The target is a bacterial HEAT repeat domain-containing protein.

Target sequence: MAMNLDLWIERLRHEDAMTCEEAYHGERPTGPDVLPRLIAELHTSPDGFTRGKFIELLGEMGDASVVPVLIRELNHPEHVARQWAVTALEQLGIPEGVAAATRHRALHPEDG

Starting antibody Fv, with each chain numbered sequentially: VH: EVKLHQSGAELVNPGASVKISCKAPGYTFTDEYIEWVKQRPGHGLEWIGEIYPGNGFTNYNEKFKDKATFTADTSSNTAYMQLSSLTSDDSAVYYCAKDNFLYWGQGTTVTVSS VL: DIELTQSPSSMYASLGERVTITCKASQDIFSILNWFQQKPGKSPKTLIYHASKLNDGVPSRFSGSGSGQDYSLIISSLEFEDMGIYYCLQDVLLPVTFGGGTKLELK

All structures and binding outcomes described here were computed, and none was measured in an experiment.

The first round tested light-chain F30M, which was expected to be a much weaker binder than the starting design. In this CDR-L1 position, phenylalanine had rested against the target's L35, I39, S65 and V69, a mostly nonpolar helical surface. With methionine, the complex could not be modelled with any certainty, so there were no new contacts to inspect. Methionine is also hydrophobic, but its thin, flexible chain may have been a poor replacement for a broad, rigid ring. The starting design remained the parent, the best design so far and the one on which the next substitution was made.

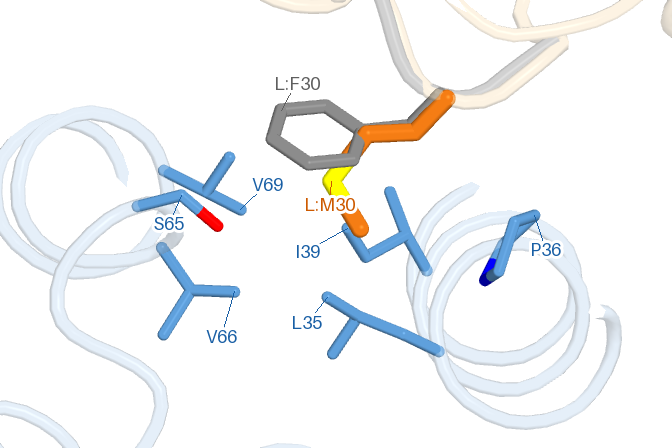
Light-chain F30M laid onto the parent's pose near target L35, I39, S65 and V69, with the old side chain in gray, the new one in orange and target residues in blue. In every panel, a dashed line is a polar contact in that particular model; a bond that most other predictions lack is treated as absent in the text.

In round two, heavy-chain Y33L in CDR-H1 gave a design expected to be a stronger binder, and it became the parent. The tyrosine had leaned on target P77, whereas the leucine only grazed target R72. The larger changes were around it: heavy-chain E35 and E50 formed salt bridges with R72, and heavy-chain Y52 reached target N75. In exchange, heavy-chain N55 lost its hydrogen bond to the P77 backbone, heavy-chain F57 left P77, and light-chain F30 left target V69. Removing the ring probably let the glutamates approach the positively charged arginine. A residue can therefore matter for the room it leaves its neighbors.

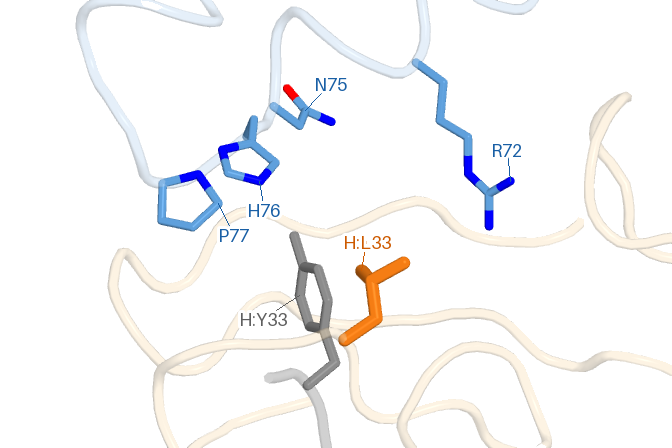
Heavy-chain Y33L beside target R72, N75, H76 and P77.

Round three brought heavy-chain F57N in CDR-H2, and the result was expected to be a stronger binder than its parent. Phenylalanine had touched target N75 and H108. Asparagine gave up H108 but stayed against N75 and added a hydrogen bond to its backbone. A small amide plausibly suited this polar spot better than a ring that could offer no such bond. The substitution was carried forward.

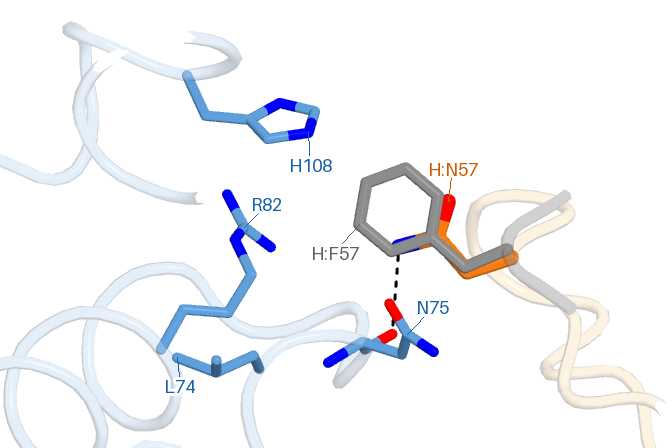
Heavy-chain F57N with target L74, N75, R82 and H108.

Light-chain L93I, in round four, left the expected binding about the same. Both leucine and isoleucine at this CDR-L3 position lay against target P68. The two have the same size and differ in where they branch, a distinction that the contact with the proline apparently tolerated. The parent kept its leucine.

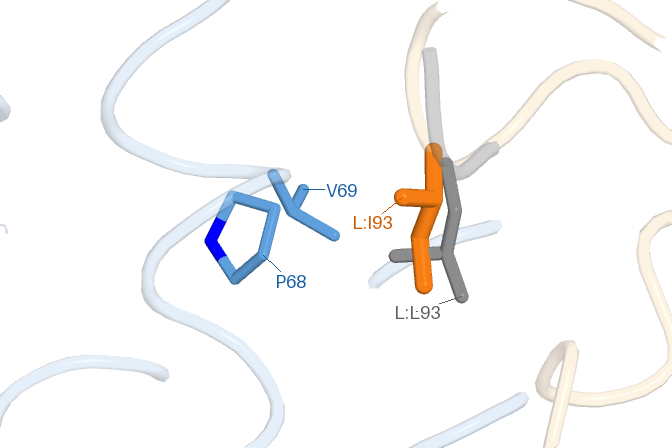
Light-chain L93I near target P68 and V69.

Round five changed the next residue with light-chain L94S, for which the expectation was a much weaker binder. Leucine had nestled against target R72, while serine hardly reached it. Hydrogen bonds from heavy-chain N55 to the backbone of target N75, and from heavy-chain N59 to N75, also disappeared. Arginine has a nonpolar stem beneath its charged tip, and the leucine may have supported that stem while helping to hold the nearby heavy-chain contacts in place. L94 was retained.

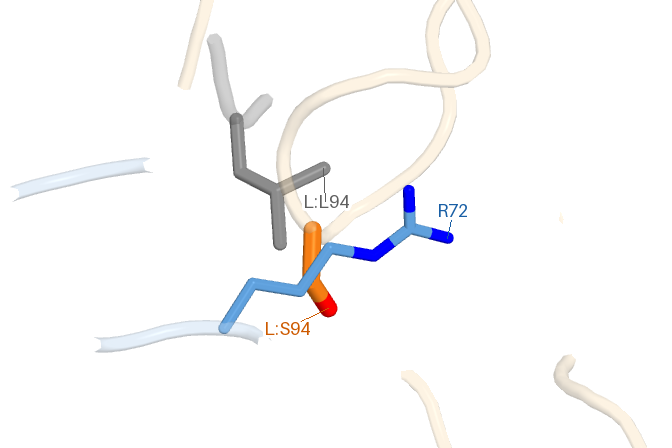
Light-chain L94S beside target R72.

With heavy-chain L33F in round six, the design was expected to be a far weaker binder than the parent. Where leucine had brushed target R72, phenylalanine settled against P77, as the original tyrosine had. Some starting contacts returned, with light-chain F30 meeting target V69 and light-chain I32 and H50 engaging target H43. However, heavy-chain E35 lost its salt bridge to R72, and heavy-chain Y52 drew away from target N75 and H76. Since tyrosine and phenylalanine both fared worse than leucine, the likely obstacle was the ring itself, with or without a hydroxyl. The leucine stayed.

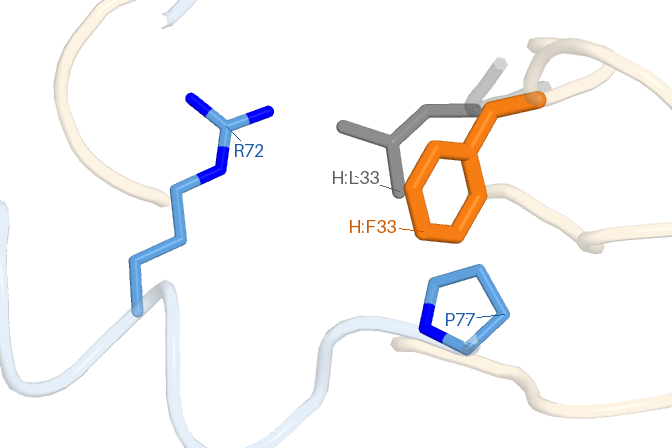
Heavy-chain L33F with target R72 and P77.

The seventh round tried heavy-chain Y52D in CDR-H2. It was expected to be a much weaker binder and was dropped. Tyrosine had spanned target N75, H76 and P77, where a helix gives way to a loop, and the aspartate variant yielded no reliable model of the complex. Aromatic rings often sit well against proline and histidine. Exchanging that broad surface for a short, charged group that is costly to bury could account for the loss.

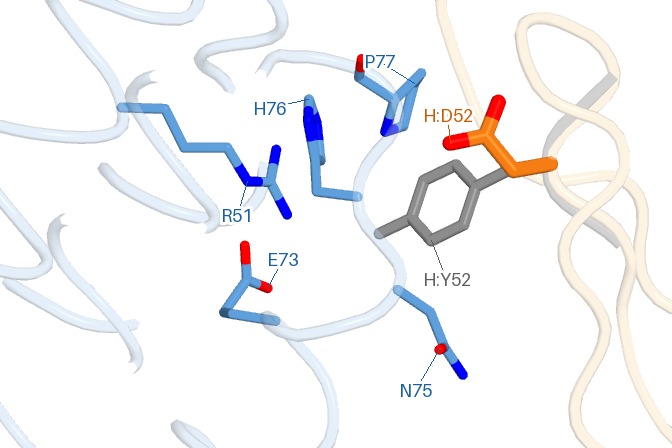
Heavy-chain Y52D laid onto the parent's pose near target N75, H76 and P77.

Light-chain F30Y followed in round eight, and the variant was expected to be a far weaker binder. In the parent, phenylalanine contacted target L35, P36, I39 and S65. Tyrosine preserved the first three of these and met S65 through a hydrogen bond. The contacts alone did not explain so large a decline. Perhaps the hydroxyl crowded the site, or its new bond did not repay the cost of leaving water. Phenylalanine was kept.

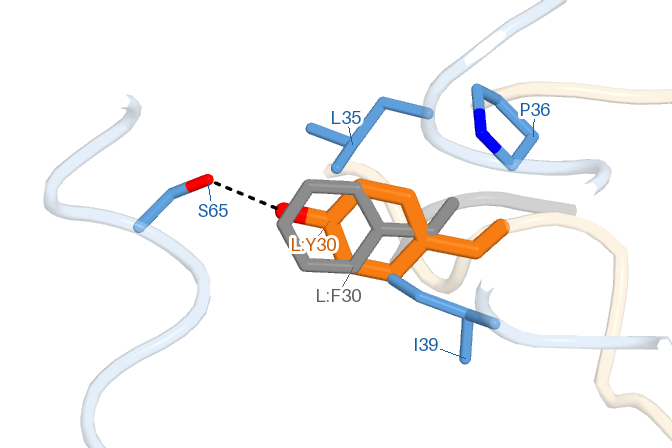
Light-chain F30Y against target L35, P36, I39 and S65.

In round nine, heavy-chain N57H was expected to make the antibody a weaker binder. Like asparagine, histidine touched target N75 and hydrogen-bonded to its backbone, so the contacts offered no clear reason for the difference. Both ring-bearing residues tried here, phenylalanine and histidine, fared worse than asparagine, which suggested that compactness mattered alongside hydrogen bonding. The parent was unchanged.

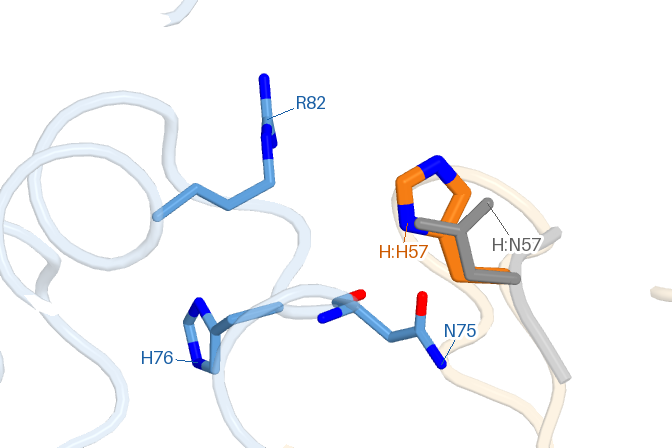
Heavy-chain N57H near target N75, H76 and R82.

Round ten introduced heavy-chain D31N in CDR-H1, producing what was expected to be a much stronger binder. Aspartate had only skimmed target P46. Asparagine lay against target P46, H76 and P77 and formed hydrogen bonds with the P46 backbone and with E78, thereby linking two target loops. The side chains are nearly the same shape, but aspartate is negative and was probably repelled by the target's nearby D47 and E78. Asparagine is neutral and can donate hydrogen bonds to carbonyl and carboxylate oxygens. This design became the new parent.

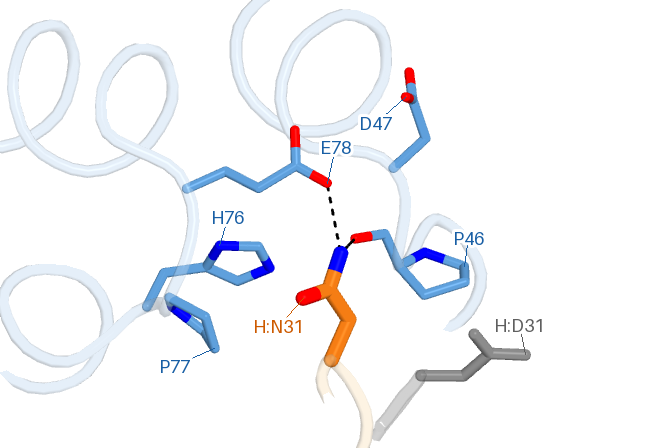
Heavy-chain D31N among target P46, D47, H76, P77 and E78.

Heavy-chain N31E, the substitution in round eleven, was expected to be a weaker binder than that parent. Glutamate made only glancing contact with target P46, losing the asparagine's hydrogen bonds and its contacts with H76 and P77. Heavy-chain N100 in CDR-H3 also ceased to rest against target H43. Both the shorter and the longer acid had now failed to engage these loops, supporting the idea that negative charge was unwelcome here. N31 remained.

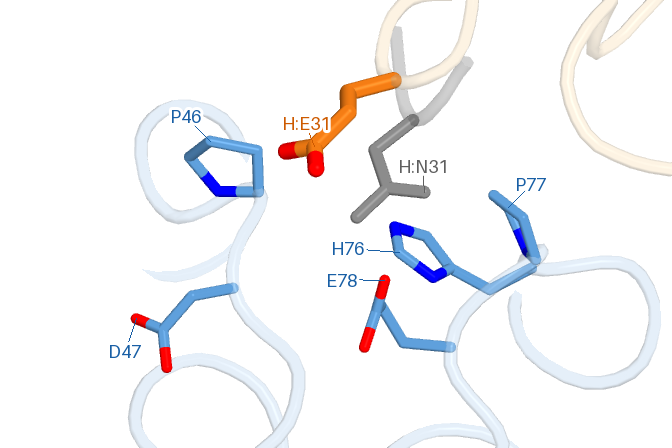
Heavy-chain N31E among target P46, D47, H76, P77 and E78.

For heavy-chain N59E in round twelve, the expectation was neither a stronger nor a weaker binder. At this CDR-H2 position, glutamate hydrogen-bonded to target N75 as asparagine had, although the backbone of heavy-chain T58 lost its own bond to N75. An acid was thus tolerated here, perhaps because its partner was a neutral amide that could donate a hydrogen bond. With no clear gain, the substitution was not adopted.

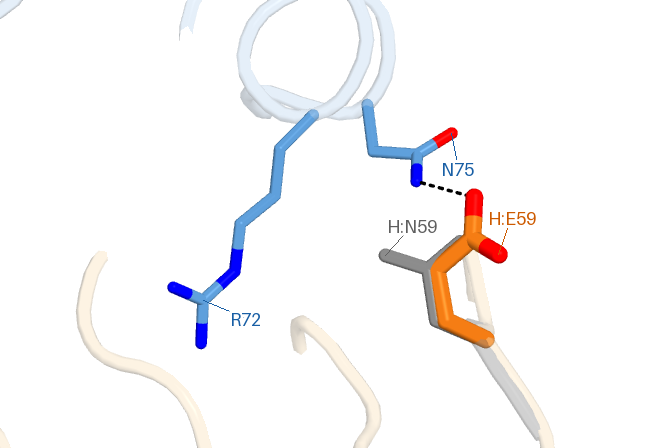
Heavy-chain N59E near target R72 and N75.

Round thirteen made light-chain H50Y in CDR-L2. A much weaker binder was expected, and the histidine was retained. Both residues touched target A40, and the losses appeared on the other antibody chain. Heavy-chain N31 lost its contact with target P77 and its hydrogen bond to E78, while heavy-chain N55 lost its bond to the backbone of target H76. The larger ring may have shifted the whole Fv against the target helix, enough to disturb distant contacts.

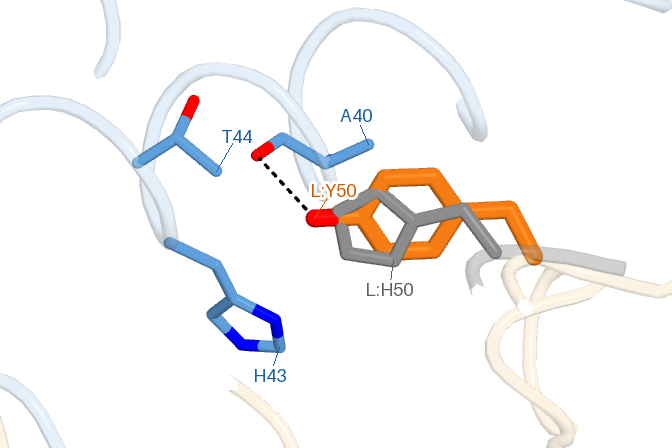
Light-chain H50Y beside target A40, H43 and T44.

Light-chain F30T was examined in round fourteen and was expected to be a far weaker binder. Phenylalanine had covered target L35, P36, I39 and S65, but with threonine no dependable binding arrangement emerged. The short, partly polar side chain probably could not cover that surface. Together with methionine and tyrosine, it pointed to a site that favored a rigid, wholly nonpolar ring, and F30 stayed in the parent.

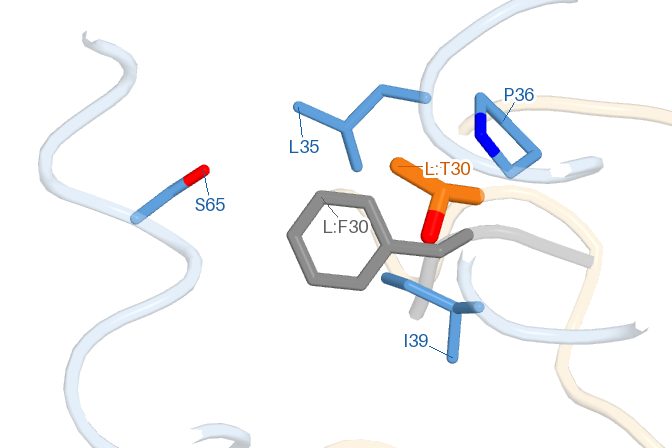
Light-chain F30T laid onto the parent's pose near target L35, P36, I39 and S65.

In round fifteen, heavy-chain E32Y in CDR-H1 was expected to be about as strong a binder as the parent. Glutamate had been at the very edge of contact with target P46, and tyrosine sat more fully against it. Meanwhile, neighboring heavy-chain N31 lost touch with target P77. The gain and the loss may have offset each other, and the glutamate was kept.

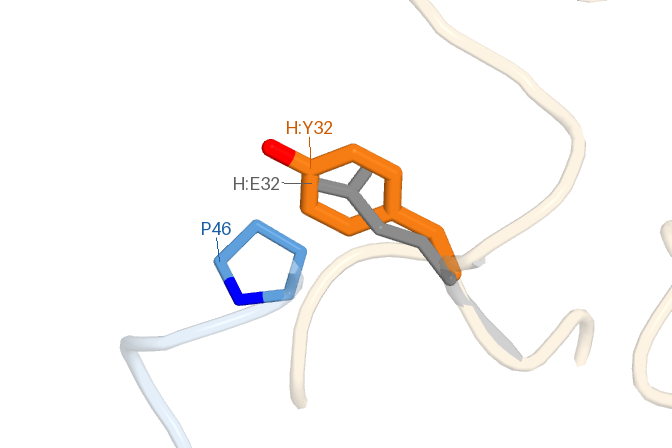
Heavy-chain E32Y next to target P46.

Round sixteen tested heavy-chain G54V in CDR-H2, with little change in expected binding. Glycine had scarcely met target P77, whereas valine supplied a nonpolar side chain that rested on it. However, heavy-chain N55 lost its hydrogen bond to the backbone of target H76, and heavy-chain N100 no longer lay against target H43. The added bulk seemed to trade existing contacts for a new one, and the substitution was left out.

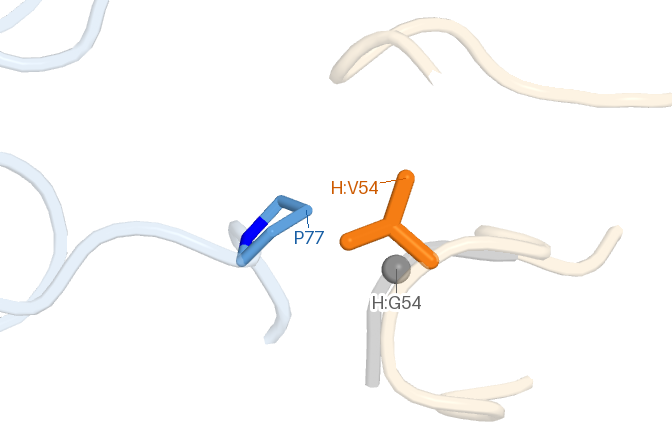
Heavy-chain G54V next to target P77.

The best design overall was the one from round ten, carrying heavy-chain D31N, Y33L and F57N with the original light chain. It was expected to be a much stronger binder than the starting design, and its interface was modelled with confidence.

Final sequence: VH: EVKLHQSGAELVNPGASVKISCKAPGYTFTNELIEWVKQRPGHGLEWIGEIYPGNGNTNYNEKFKDKATFTADTSSNTAYMQLSSLTSDDSAVYYCAKDNFLYWGQGTTVTVSS VL: DIELTQSPSSMYASLGERVTITCKASQDIFSILNWFQQKPGKSPKTLIYHASKLNDGVPSRFSGSGSGQDYSLIISSLEFEDMGIYYCLQDVLLPVTFGGGTKLELK

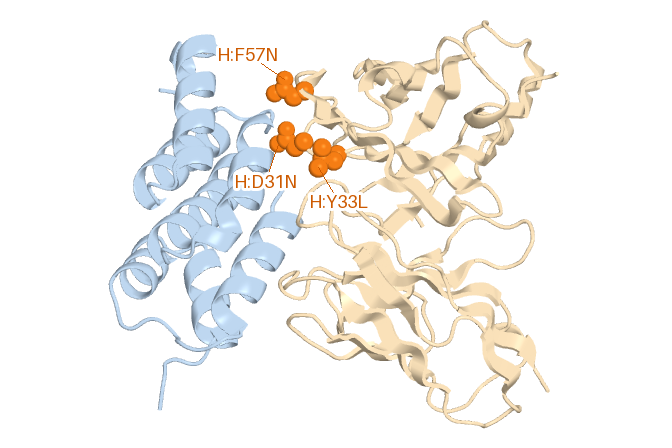
The whole final complex, with the target in pale blue, the binder in pale orange and the side chains that differ from the start as orange spheres.

The predictions favored a binder that engaged a nonpolar helical patch, an arginine and the adjacent loops together. The patch around target L35, P36 and I39 called for phenylalanine at light-chain 30, with light-chain I32 and H50 against target A40. Target R72 was met by the acids of heavy-chain E35 and E50 and light-chain D91, with nonpolar support from light-chain L94 and a non-aromatic leucine at heavy-chain 33 apparently leaving room. Along target N75 to P77, the models favored the ring of heavy-chain Y52 and compact amides, notably heavy-chain N57, accompanied by N55. Between target P46 and E78, they preferred a neutral hydrogen-bond donor, asparagine, at heavy-chain 31.

The same predictions argued against acids at heavy-chain 31 and 52, rings at heavy-chain 33 and 57, tyrosine at light-chain 50, serine at light-chain 94 and every replacement tried for light-chain F30. Heavy-chain 32, 54 and 59 and light-chain 93 tolerated the substitutions tested without benefiting. Across this surface, a new contact was worth having only when it fitted with the rest of the modelled interface.